# A nanobody interface on a bacterial LamG domain-containing protein

The nanobody covers a surface of its target, a bacterial LamG domain-containing protein, where a helical stretch near the C-terminus lies beside β-strands and N-terminal loops. Aromatic and aliphatic side chains mingle here with charged ones. All structures and outcomes described below are computational predictions of this interface, and none has been measured.

The target sequence is: MNGLELWLRSDMGVVAKQGRVSRWLDQSGHGRDGIMDSAPKQPALIAAALNALPVVRFDGAQSLYLKTPLQPEAFTVFVVGKNNERDETFSMILGPGGNLPNNQLRWENGSEVLAVGRGNDLPAVRTSVGDTRAYHLLTARYDGTTLDIHMNGDLAGSHKVKTTGPWVLAQVGAYFSEAYGKADLAEVLIYSQAFPAAERASVEAELKSWYGLR

The starting nanobody sequence is: EVQLLESGGGEVQPGGSLRLSCAASGFKFNKYNMSWYRQAPGKQREWVSTILRSGFTHYAESVKGRFTISRDNAKNTLYLQMSSLRAEDTAVYYCAKVKGLVLATSVSDVDYWGQGTLVTVKP

A model of the two together, with the target as the first chain:
């Protein structure tokens, strides 16, 4: 069962000069590297930030564009990181790379995640997940009908979602040039399938153990 | 260049034990899940066991309780300790580097294969 579409990990494939990340090389084999050529917009590589492992830090003005966007019909997304936004506002994780209003995953504030499945008309789906400002594992799983959000392996919300068009993901840390994240990201995996519960739990347990998460 | 070199295969009586080793090179061994697969004569290659980069272990039902997978990250070596061996365990055993963080229960989940080492359990 191969479905790995994107694998960004902070402990390898991060091309940085003076701590500024110009490339985050995709480890999936699909070549969907995250790229930013403009130095002021490059995120930072922060050594030993999480369980002695590095993170890539976005501070409200940075992003990486994926060399090739992905448009999964079903998916499982794993994100290890934390929300560094201290105001009562959003902080971006994943975006479409263009003006596609409902193609995103973001922290909505200190305790909620907004996950938006597909298309311009899909309603925003908000889920209370707990403290997003501590390092955590976030999982978004969509089987074509139901979007599940897990926080640190625990189901936080389950939502029926109508499909209204392509879900295009092409950007890390921002929604186009309109909205940005303040985030530490340690690892992002995207699979083009909705994992069975046992497989999802196995990957979640691995990520929690690797990064020392509860 | 990725290399996976298995050793430790051989002939053994039913109920016996063997320890397989896999020397890995050409990649950051400690950062990947690793698996053992086997292929019996005339059969498809099947998953045996996976050890995650974190050290968690998983086993096919047919070997659970009899086989132990382990890794030594300092030596870049994967191991499979086999005990209570049965005739149906006769196969070529392959070391495998896993794609992503999955358990690698399908051959499509494998990045690179070793050359294999033959285990024969005498009737």
């Amino acid at each position: 069962m191969n479905g790995l579409e994107l694998w960004l990990r902070s402990d390898m494939g991060v091309v940085a000069k003076q701590g500024r990340v110009s490339r985050w090389l995709d480890q999936s084999g699909h070549g969907r590297d995250g790229i930013m050529d403009s130095a002021p917009k490059q995120p930072a590589l922060i050594a030993a930030a999480l369980n002695a492992l590095p993170v890539v830090r976005f501070d409200g003005a940075q992003s990486l564009y994926l060399k090739t966007p992905l448009q999964p019909e079903a998916f499982t997304v794993f994100v290890v990181g934390k929300n560094n936004e201290r105001d009562e506002t959003f902080s971006m994780i994943l975006g479409p790379g263009g003006n596609l209003p409902n193609n995103q995953l973001r922290w909505e504030n200190g305790s909620e995640v907004l996950a938006v499945g597909r298309g311009n008309d899909l309603p925003a789906v908000r889920t209370s997940v707990g403290d997003t400002r501590a390092y955590h594992l976030l999982t978004a799983r969509y089987d074509g009908t139901t979007l599940d959000i897990h926080m640190n392996g625990d189901l936080a919300g389950s939502h029926k979602v109508k499909t209204t068009g392509p879900w295009v993901l092409a950007q890390v840390g921002a929604y186009f040039s309109e909205a940005y994240g303040k985030a530490d990201l340690a690892e992002v995996l995207i699979y083009s399938q909705a994992f069975p519960a046992a497989e999802r739990a196995s990957v979640e347990a691995e990520l929690k153990s690797w990064y020392g998460l509860r | 260049e990725v290399q996976l070199l298995e050793s430790g295969g051989g002939e053994v009586q039913p109920g016996g034990s063997l320890r397989l080793s896999c020397a890995a090179s050409g990649f950051k061994f400690n950062k990947y899940n690793m698996s053992w697969y086997r292929q019996a004569p005339g059969k498809q290659r099947e998953w045996v066991s996976t050890i995650l980069r974190s050290g968690f272990t998983h086993y096919a039902e047919s070997v659970k309780g009899r086989f132990t997978i382990s890794r030594d990250n300092a030596k870049n070596t994967l191991y499979l300790q086999m005990s209570s061996l049965r005739a149906e365990d006769t196969a070529v055993y392959y070391c495998a580097k896993v794609k992503g963080l999955v358990l690698a229960t399908s051959v499509s989940d494998v990045d690179y294969w070793g050359q294999g080492t033959l285990v024969t359990v005498k009737p």

Residues are numbered sequentially along each chain, not by an antibody scheme. The binder's CDR1 lies against target Trp7, Arg9, Asp11 and Met12, while CDR2 gathers around target Glu206 on the helical face. CDR3 spans the helix, the strands and the N-terminus. Each round changes the current lead, the best design so far, which stays in place unless a variant outranks it.

## CDR3 between the strands and the helix

Round 1 combines L101V and S108Q. Binder Leu101 nestles among target Trp7, Leu189, Val203, Glu206 and Leu207, with a backbone hydrogen bond to Tyr191, while binder Ser108 hydrogen-bonds to the backbone of target Met1. In this variant, predicted recognition of the target is far poorer, and no reliable binding arrangement emerges. Valine may be too short to fill the leucine's site, but the effects of the two changes cannot be separated.

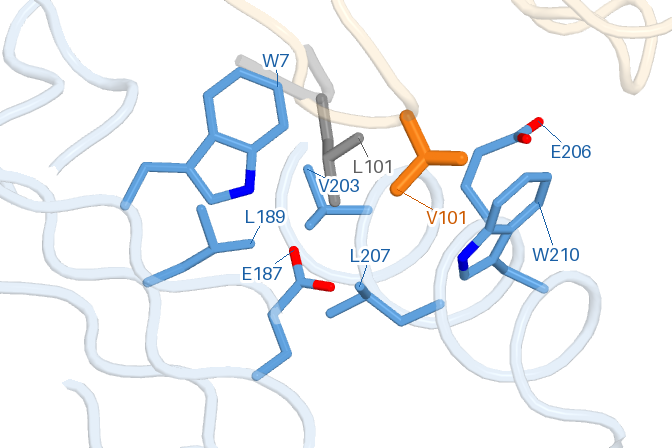
L101V is shown among target Trp7, Leu189, Val203 and Leu207, with the old side chain gray, the new one orange and target residues blue. Only one of the repeated predictions is pictured each time, with dashes for its possible hydrogen bonds; the discussion ignores those that don't recur across predictions.

Round 2 makes L101G alone, removing the side chain that reaches target Trp7, Leu189 and Leu207. With this change, modelled binding gets much worse, and the nanobody cannot be placed with confidence. Glycine can still form backbone hydrogen bonds, so lost hydrophobic packing, perhaps with added loop flexibility, is the likely cause.

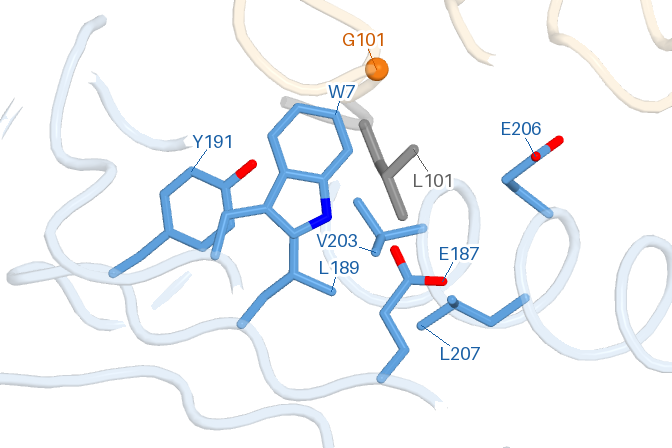
L101G is laid onto the lead's pose near target Trp7, Leu189, Tyr191 and Leu207.

Round 3 introduces D109V, at an aspartate that only grazes target Met1 and Asn2. Given this change, binding is expected to be greatly diminished, and the bound geometry is uncertain. Such slight contacts do not explain so large a loss, although the aspartate may help to shape CDR3.

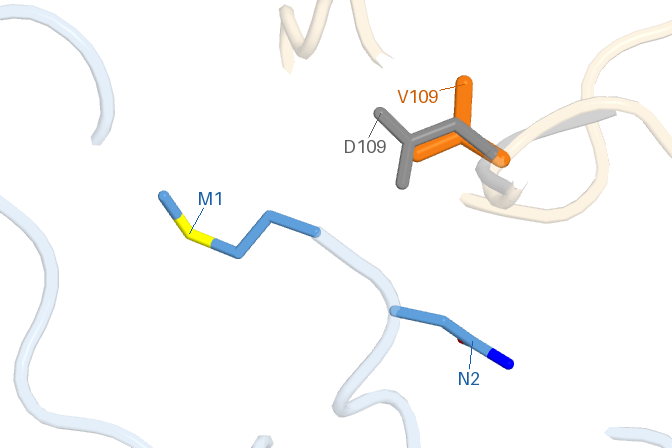
D109V is laid onto the lead's pose beside target Met1 and Asn2.

Round 4 tests L103F, where the leucine rests against target Ser202 and its backbone hydrogen-bonds to target Glu199. Phenylalanine here puts predicted binding far below that of the current lead, with no dependable placement. A rigid aromatic ring may fit poorly so close to the helix.

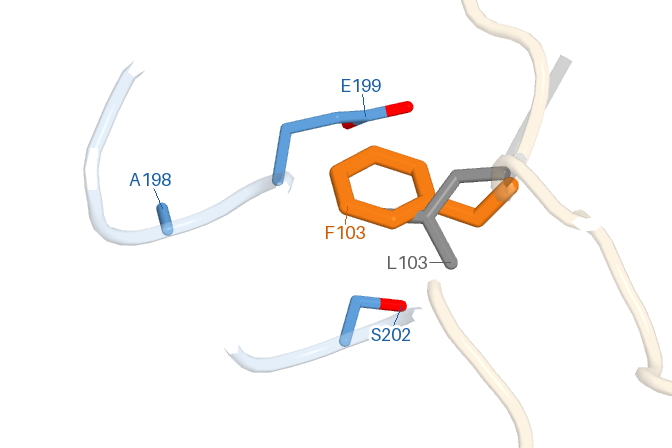
L103F appears beside target Ala198, Glu199 and Ser202.

## Around target Trp7 and the N-terminus

Round 5 pairs Y32R with K99S. Binder Tyr32 lies against target Trp7 and Met12, whereas binder Lys99 merely brushes target Asn2 and Leu4. Computed affinity falls steeply, and the complex is too uncertain to assign contacts. Trading an aromatic ring for a charge beside nonpolar residues is plausibly costly, though K99S may contribute.

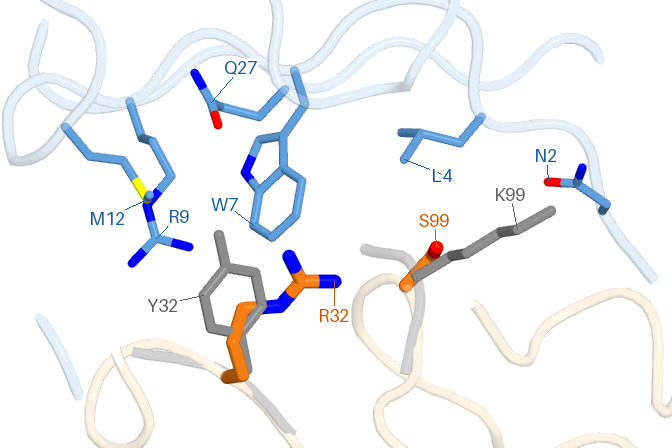
Y32R and K99S are laid onto the lead's pose near target Asn2, Leu4, Trp7 and Met12.

Round 6 makes G100Y, at a glycine in marginal contact with target Leu4, Trp7 and Tyr191. In the tyrosine variant, modelled recognition is much poorer, and no trustworthy arrangement is found. There may be no room for a ring, or the loop may need backbone angles that glycine adopts most easily.

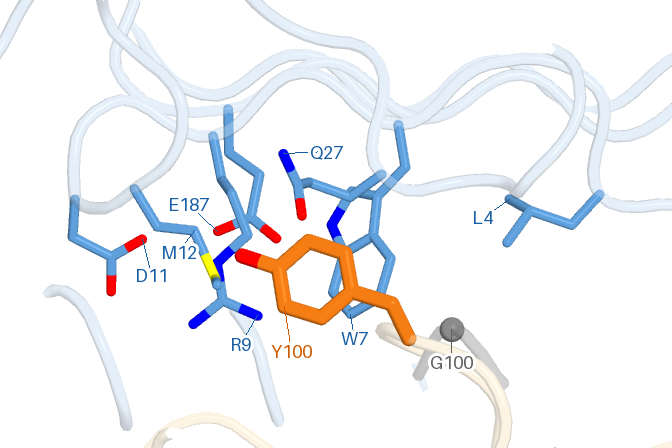
G100Y is laid onto the lead's pose near target Leu4, Trp7, Arg9 and Met12.

Round 7 combines N30R and S108N. Binder Asn30 skims target Trp210, and binder Ser108 bonds to the backbone of target Met1. With this pair, predicted binding gets better, and both changes enter the current lead. Binder Arg30 still only skims Trp210, and Asn108 gives up the serine's bond for light contact with target Met1 and Asn2. Binder Asp109, however, gains a hydrogen bond to target Asn2. That bond may account for the improvement, but neither change can be credited alone.

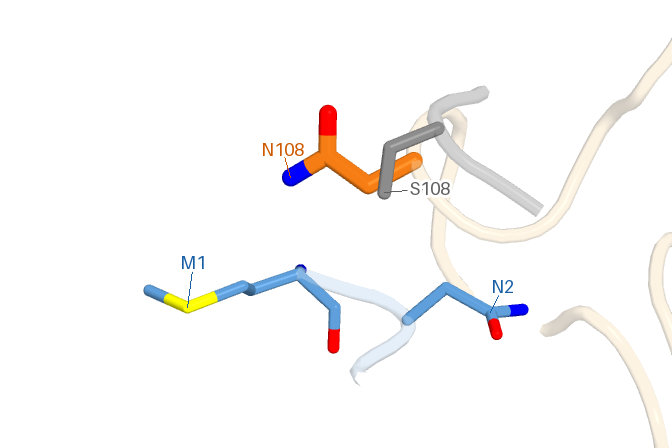
S108N is shown beside target Met1 and Asn2.

## The CDR3 tip near target Tyr191

Round 8 joins G100E with V102K. Binder Gly100 sits at the fringe of target Trp7, and binder Val102 fits against target Tyr191, Phe195 and Glu199. Given these changes, expected binding is severely diminished, with no well-defined complex. Long, charged side chains probably suit this largely aromatic surface badly, although either change could dominate.

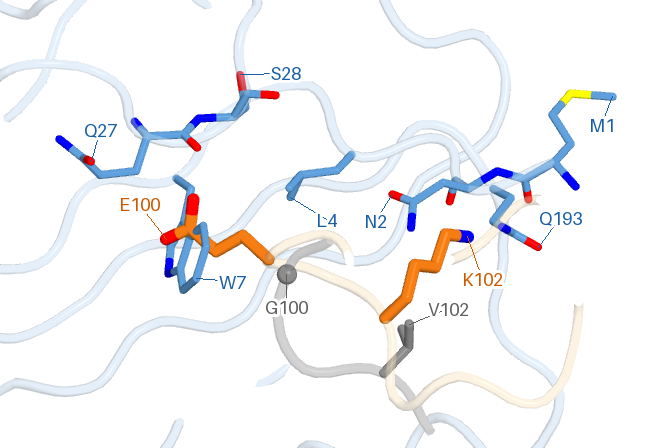
G100E and V102K are laid onto the lead's pose near target Met1, Asn2, Leu4 and Trp7.

Round 9 applies L101G to the updated lead, in which the leucine contacts target Trp7, Leu189, Glu206 and Leu207 and keeps its backbone bond to Tyr191. Glycine again sends predicted binding sharply down and leaves the nanobody's position unresolved. The changes from round 7 apparently cannot compensate for the missing side chain.

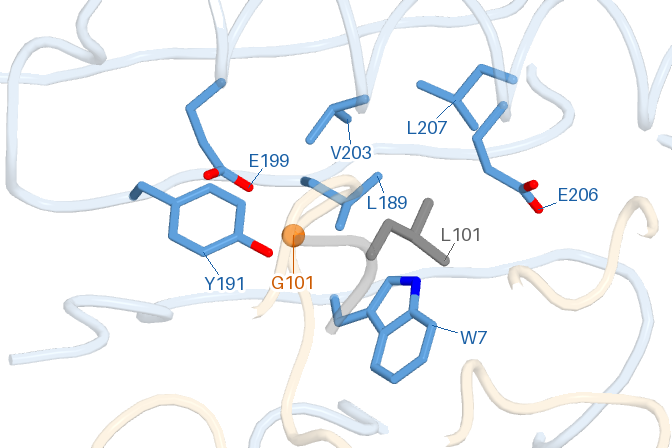
L101G is laid onto the lead's pose among target Trp7, Leu189, Glu206 and Leu207.

## CDR1 beside target Arg9 and Asp11

Round 10 makes K31G. The lysine forms a salt bridge with target Asp11, hydrogen-bonds to that residue's backbone and leans on both Asp11 and Met12, while its own backbone bonds to target Arg9. Computed affinity rises, and K31G is carried forward. Glycine keeps only the backbone bond to Arg9, and binder Leu101 regains contact with target Val203. The lost contacts do not explain a gain. Possibly the salt bridge barely repays the cost of desolvating and ordering the lysine, and glycine lets CDR1 settle more comfortably.

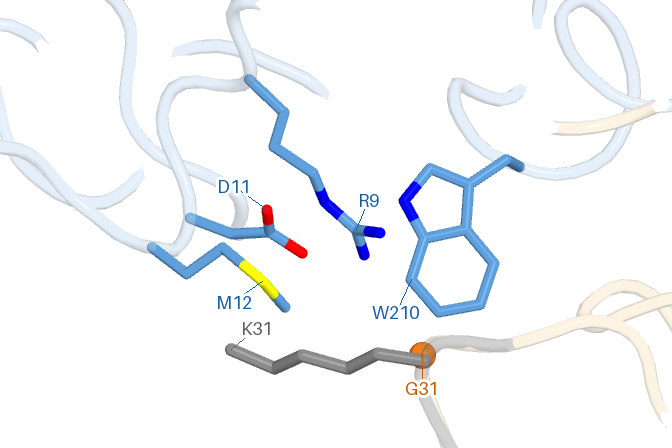
K31G is shown with target Arg9, Asp11, Met12 and Trp210.

## The helical face and its neighbouring strands

Round 11 tests V102Y, replacing the valine that meets target Tyr191, Phe195 and Glu199. In this variant, predicted recognition is far poorer. Tyrosine keeps those neighbours, reaches target Met1 and adds a backbone bond to Tyr191, but binder Leu103 loses its backbone bond to target Glu199. The larger ring probably shifts the loop, at a cost that its extra contacts cannot cover.

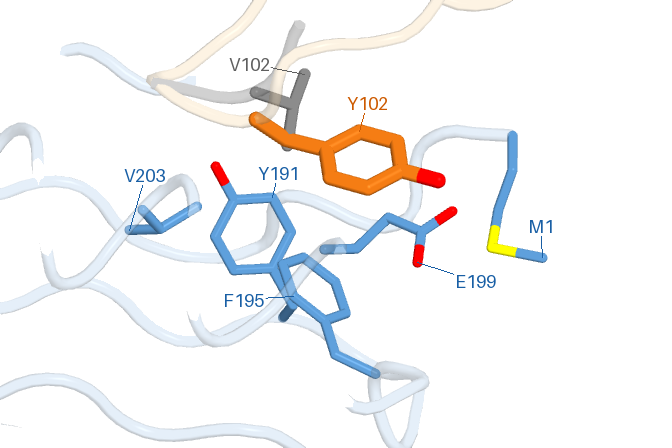
V102Y appears among target Met1, Tyr191, Phe195 and Glu199.

Round 12 introduces L101N, at the leucine lodged among target Trp7, Leu189, Val203 and Leu207. With asparagine, modelled binding gets far worse, and no reliable complex results. Asparagine is branched like leucine but smaller and polar. Together with the glycine variants, it suggests that this site needs nonpolar bulk.

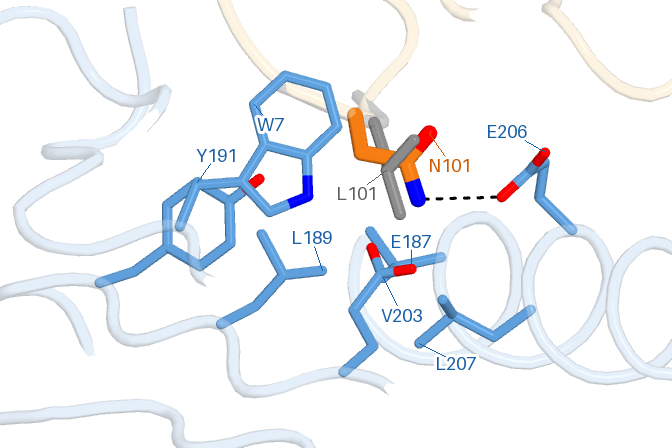
L101N is shown among target Trp7, Leu189, Val203 and Leu207.

Round 13 makes L52M in CDR2, where the leucine rests on target Glu206. Given this change, binding is expected to improve, and Met52 joins the current lead. Methionine rests on the same glutamate, while binder Leu101 loses its contact with target Val203. These contacts offer no clear explanation, though a flexible, unbranched chain may follow the helix surface better.

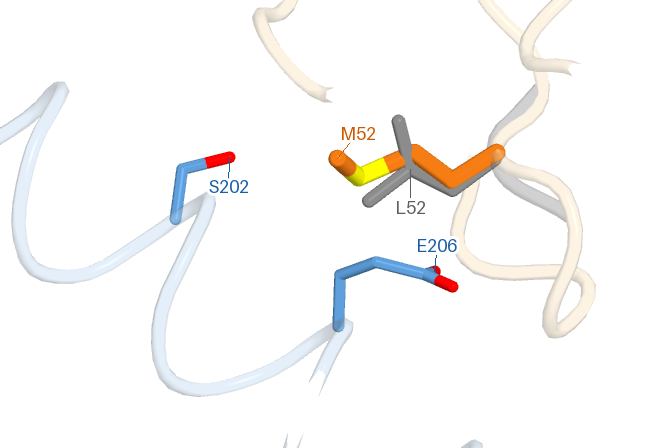
L52M is shown beside target Ser202 and Glu206.

Round 14 combines M52K and V102I, altering the binder's methionine on target Glu206 and its valine on target Tyr191, Phe195 and Glu199. The pair leaves predicted binding far below that of the current lead. Lysine stays against Glu206 and hydrogen-bonds to target Ser202. Isoleucine keeps the aromatic contacts but exchanges Glu199 for target Asn2 and Val203, and binder Leu101 also regains Val203. Partial burial of the lysine's charge or crowding by isoleucine could be responsible, and this round cannot distinguish them.

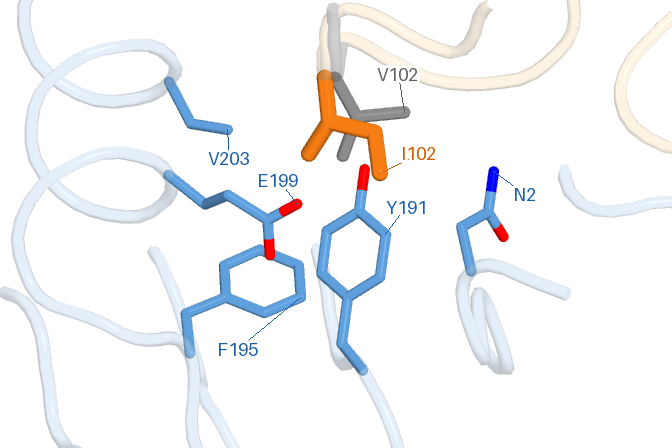
V102I appears among target Asn2, Tyr191, Phe195, Glu199 and Val203.

## The CDR1 and CDR2 flanks

Round 15 tests K28T, at a lysine that hydrogen-bonds to the backbone of target Asp11 and lies against target Met12. Computed affinity is about level, so the current lead keeps Lys28. Threonine makes only glancing contact with Met12, which suggests that the lysine's interactions bring little net benefit.

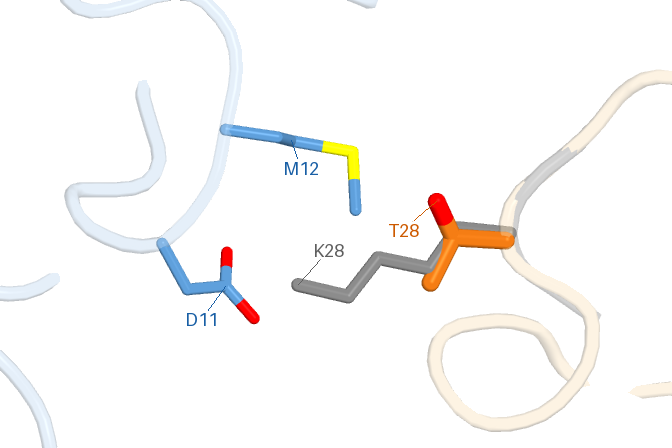
K28T is shown beside target Asp11 and Met12.

Round 16 makes F56V, replacing a ring that covers target Ala205, Glu206 and Ser209. In the valine variant, predicted recognition is poorer, and the change is not kept. Valine scarcely reaches Ser209 and is probably too small to cover this part of the helix.

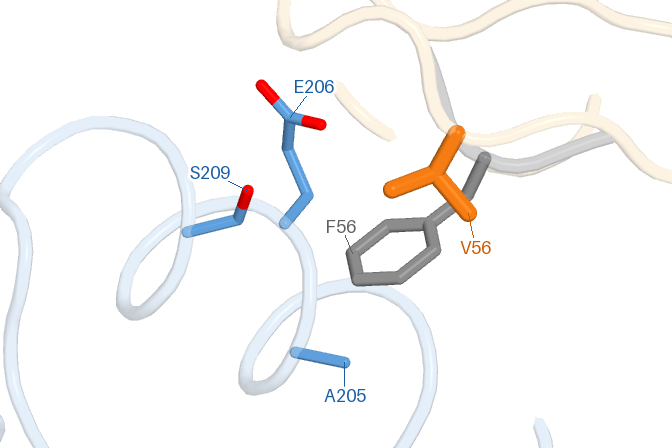
F56V is shown beside target Ala205, Glu206 and Ser209.

## The interface as a whole

The best design carries N30R, K31G, L52M and S108N. Its interface is modelled with confidence, and its predicted binding is far better than that of the starting nanobody.

Its sequence is: EVQLLESGGGEVQPGGSLRLSCAASGFKFRGYNMSWYRQAPGKQREWVSTIMRSGFTHYAESVKGRFTISRDNAKNTLYLQMSSLRAEDTAVYYCAKVKGLVLATSVNDVDYWGQGTLVTVKP

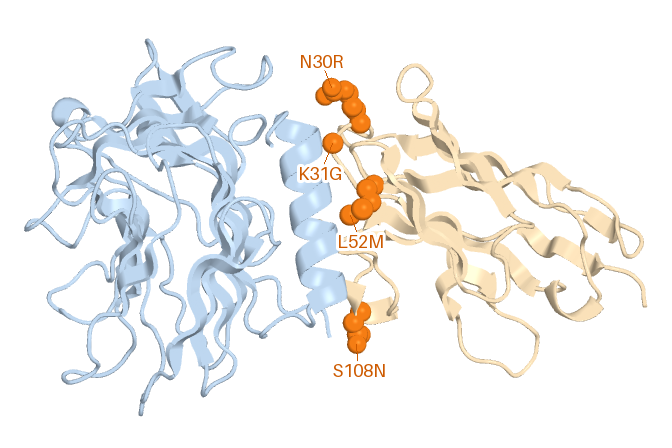
The whole complex is shown with the target pale blue, the binder pale orange and the side chains that differ from the start as orange spheres.

The predictions favor a closely fitted, nonpolar CDR3 tip. Binder Leu101 fills the site beside target Trp7, Leu189 and Leu207, a compact Val102 meets target Tyr191 and Phe195, and the backbone of binder Leu103 bonds to target Glu199. They also favor keeping binder Gly100, along with Asp109, which bonds to target Asn2.

Along the helix, the preferred binder side chains are a flexible methionine at position 52 and a broad ring at 56. Binder Arg53 forms salt bridges with target Glu187 and Glu206, and binder Ser54 hydrogen-bonds to Glu206, although neither position is varied. In CDR1, glycine is favored over lysine at 31, Tyr32 covers target Trp7 and Met12, and position 28 tolerates threonine. Binder Arg30, which rests on target Trp210 in the best design, is supported only in combination with Asn108.

The predictions argue against a small or polar residue at binder position 101, aromatic bulk at 100, 102 or 103, and valine at 56 or 109. On this surface, they favor preserving the fit of CDR3 over adding contacts to it.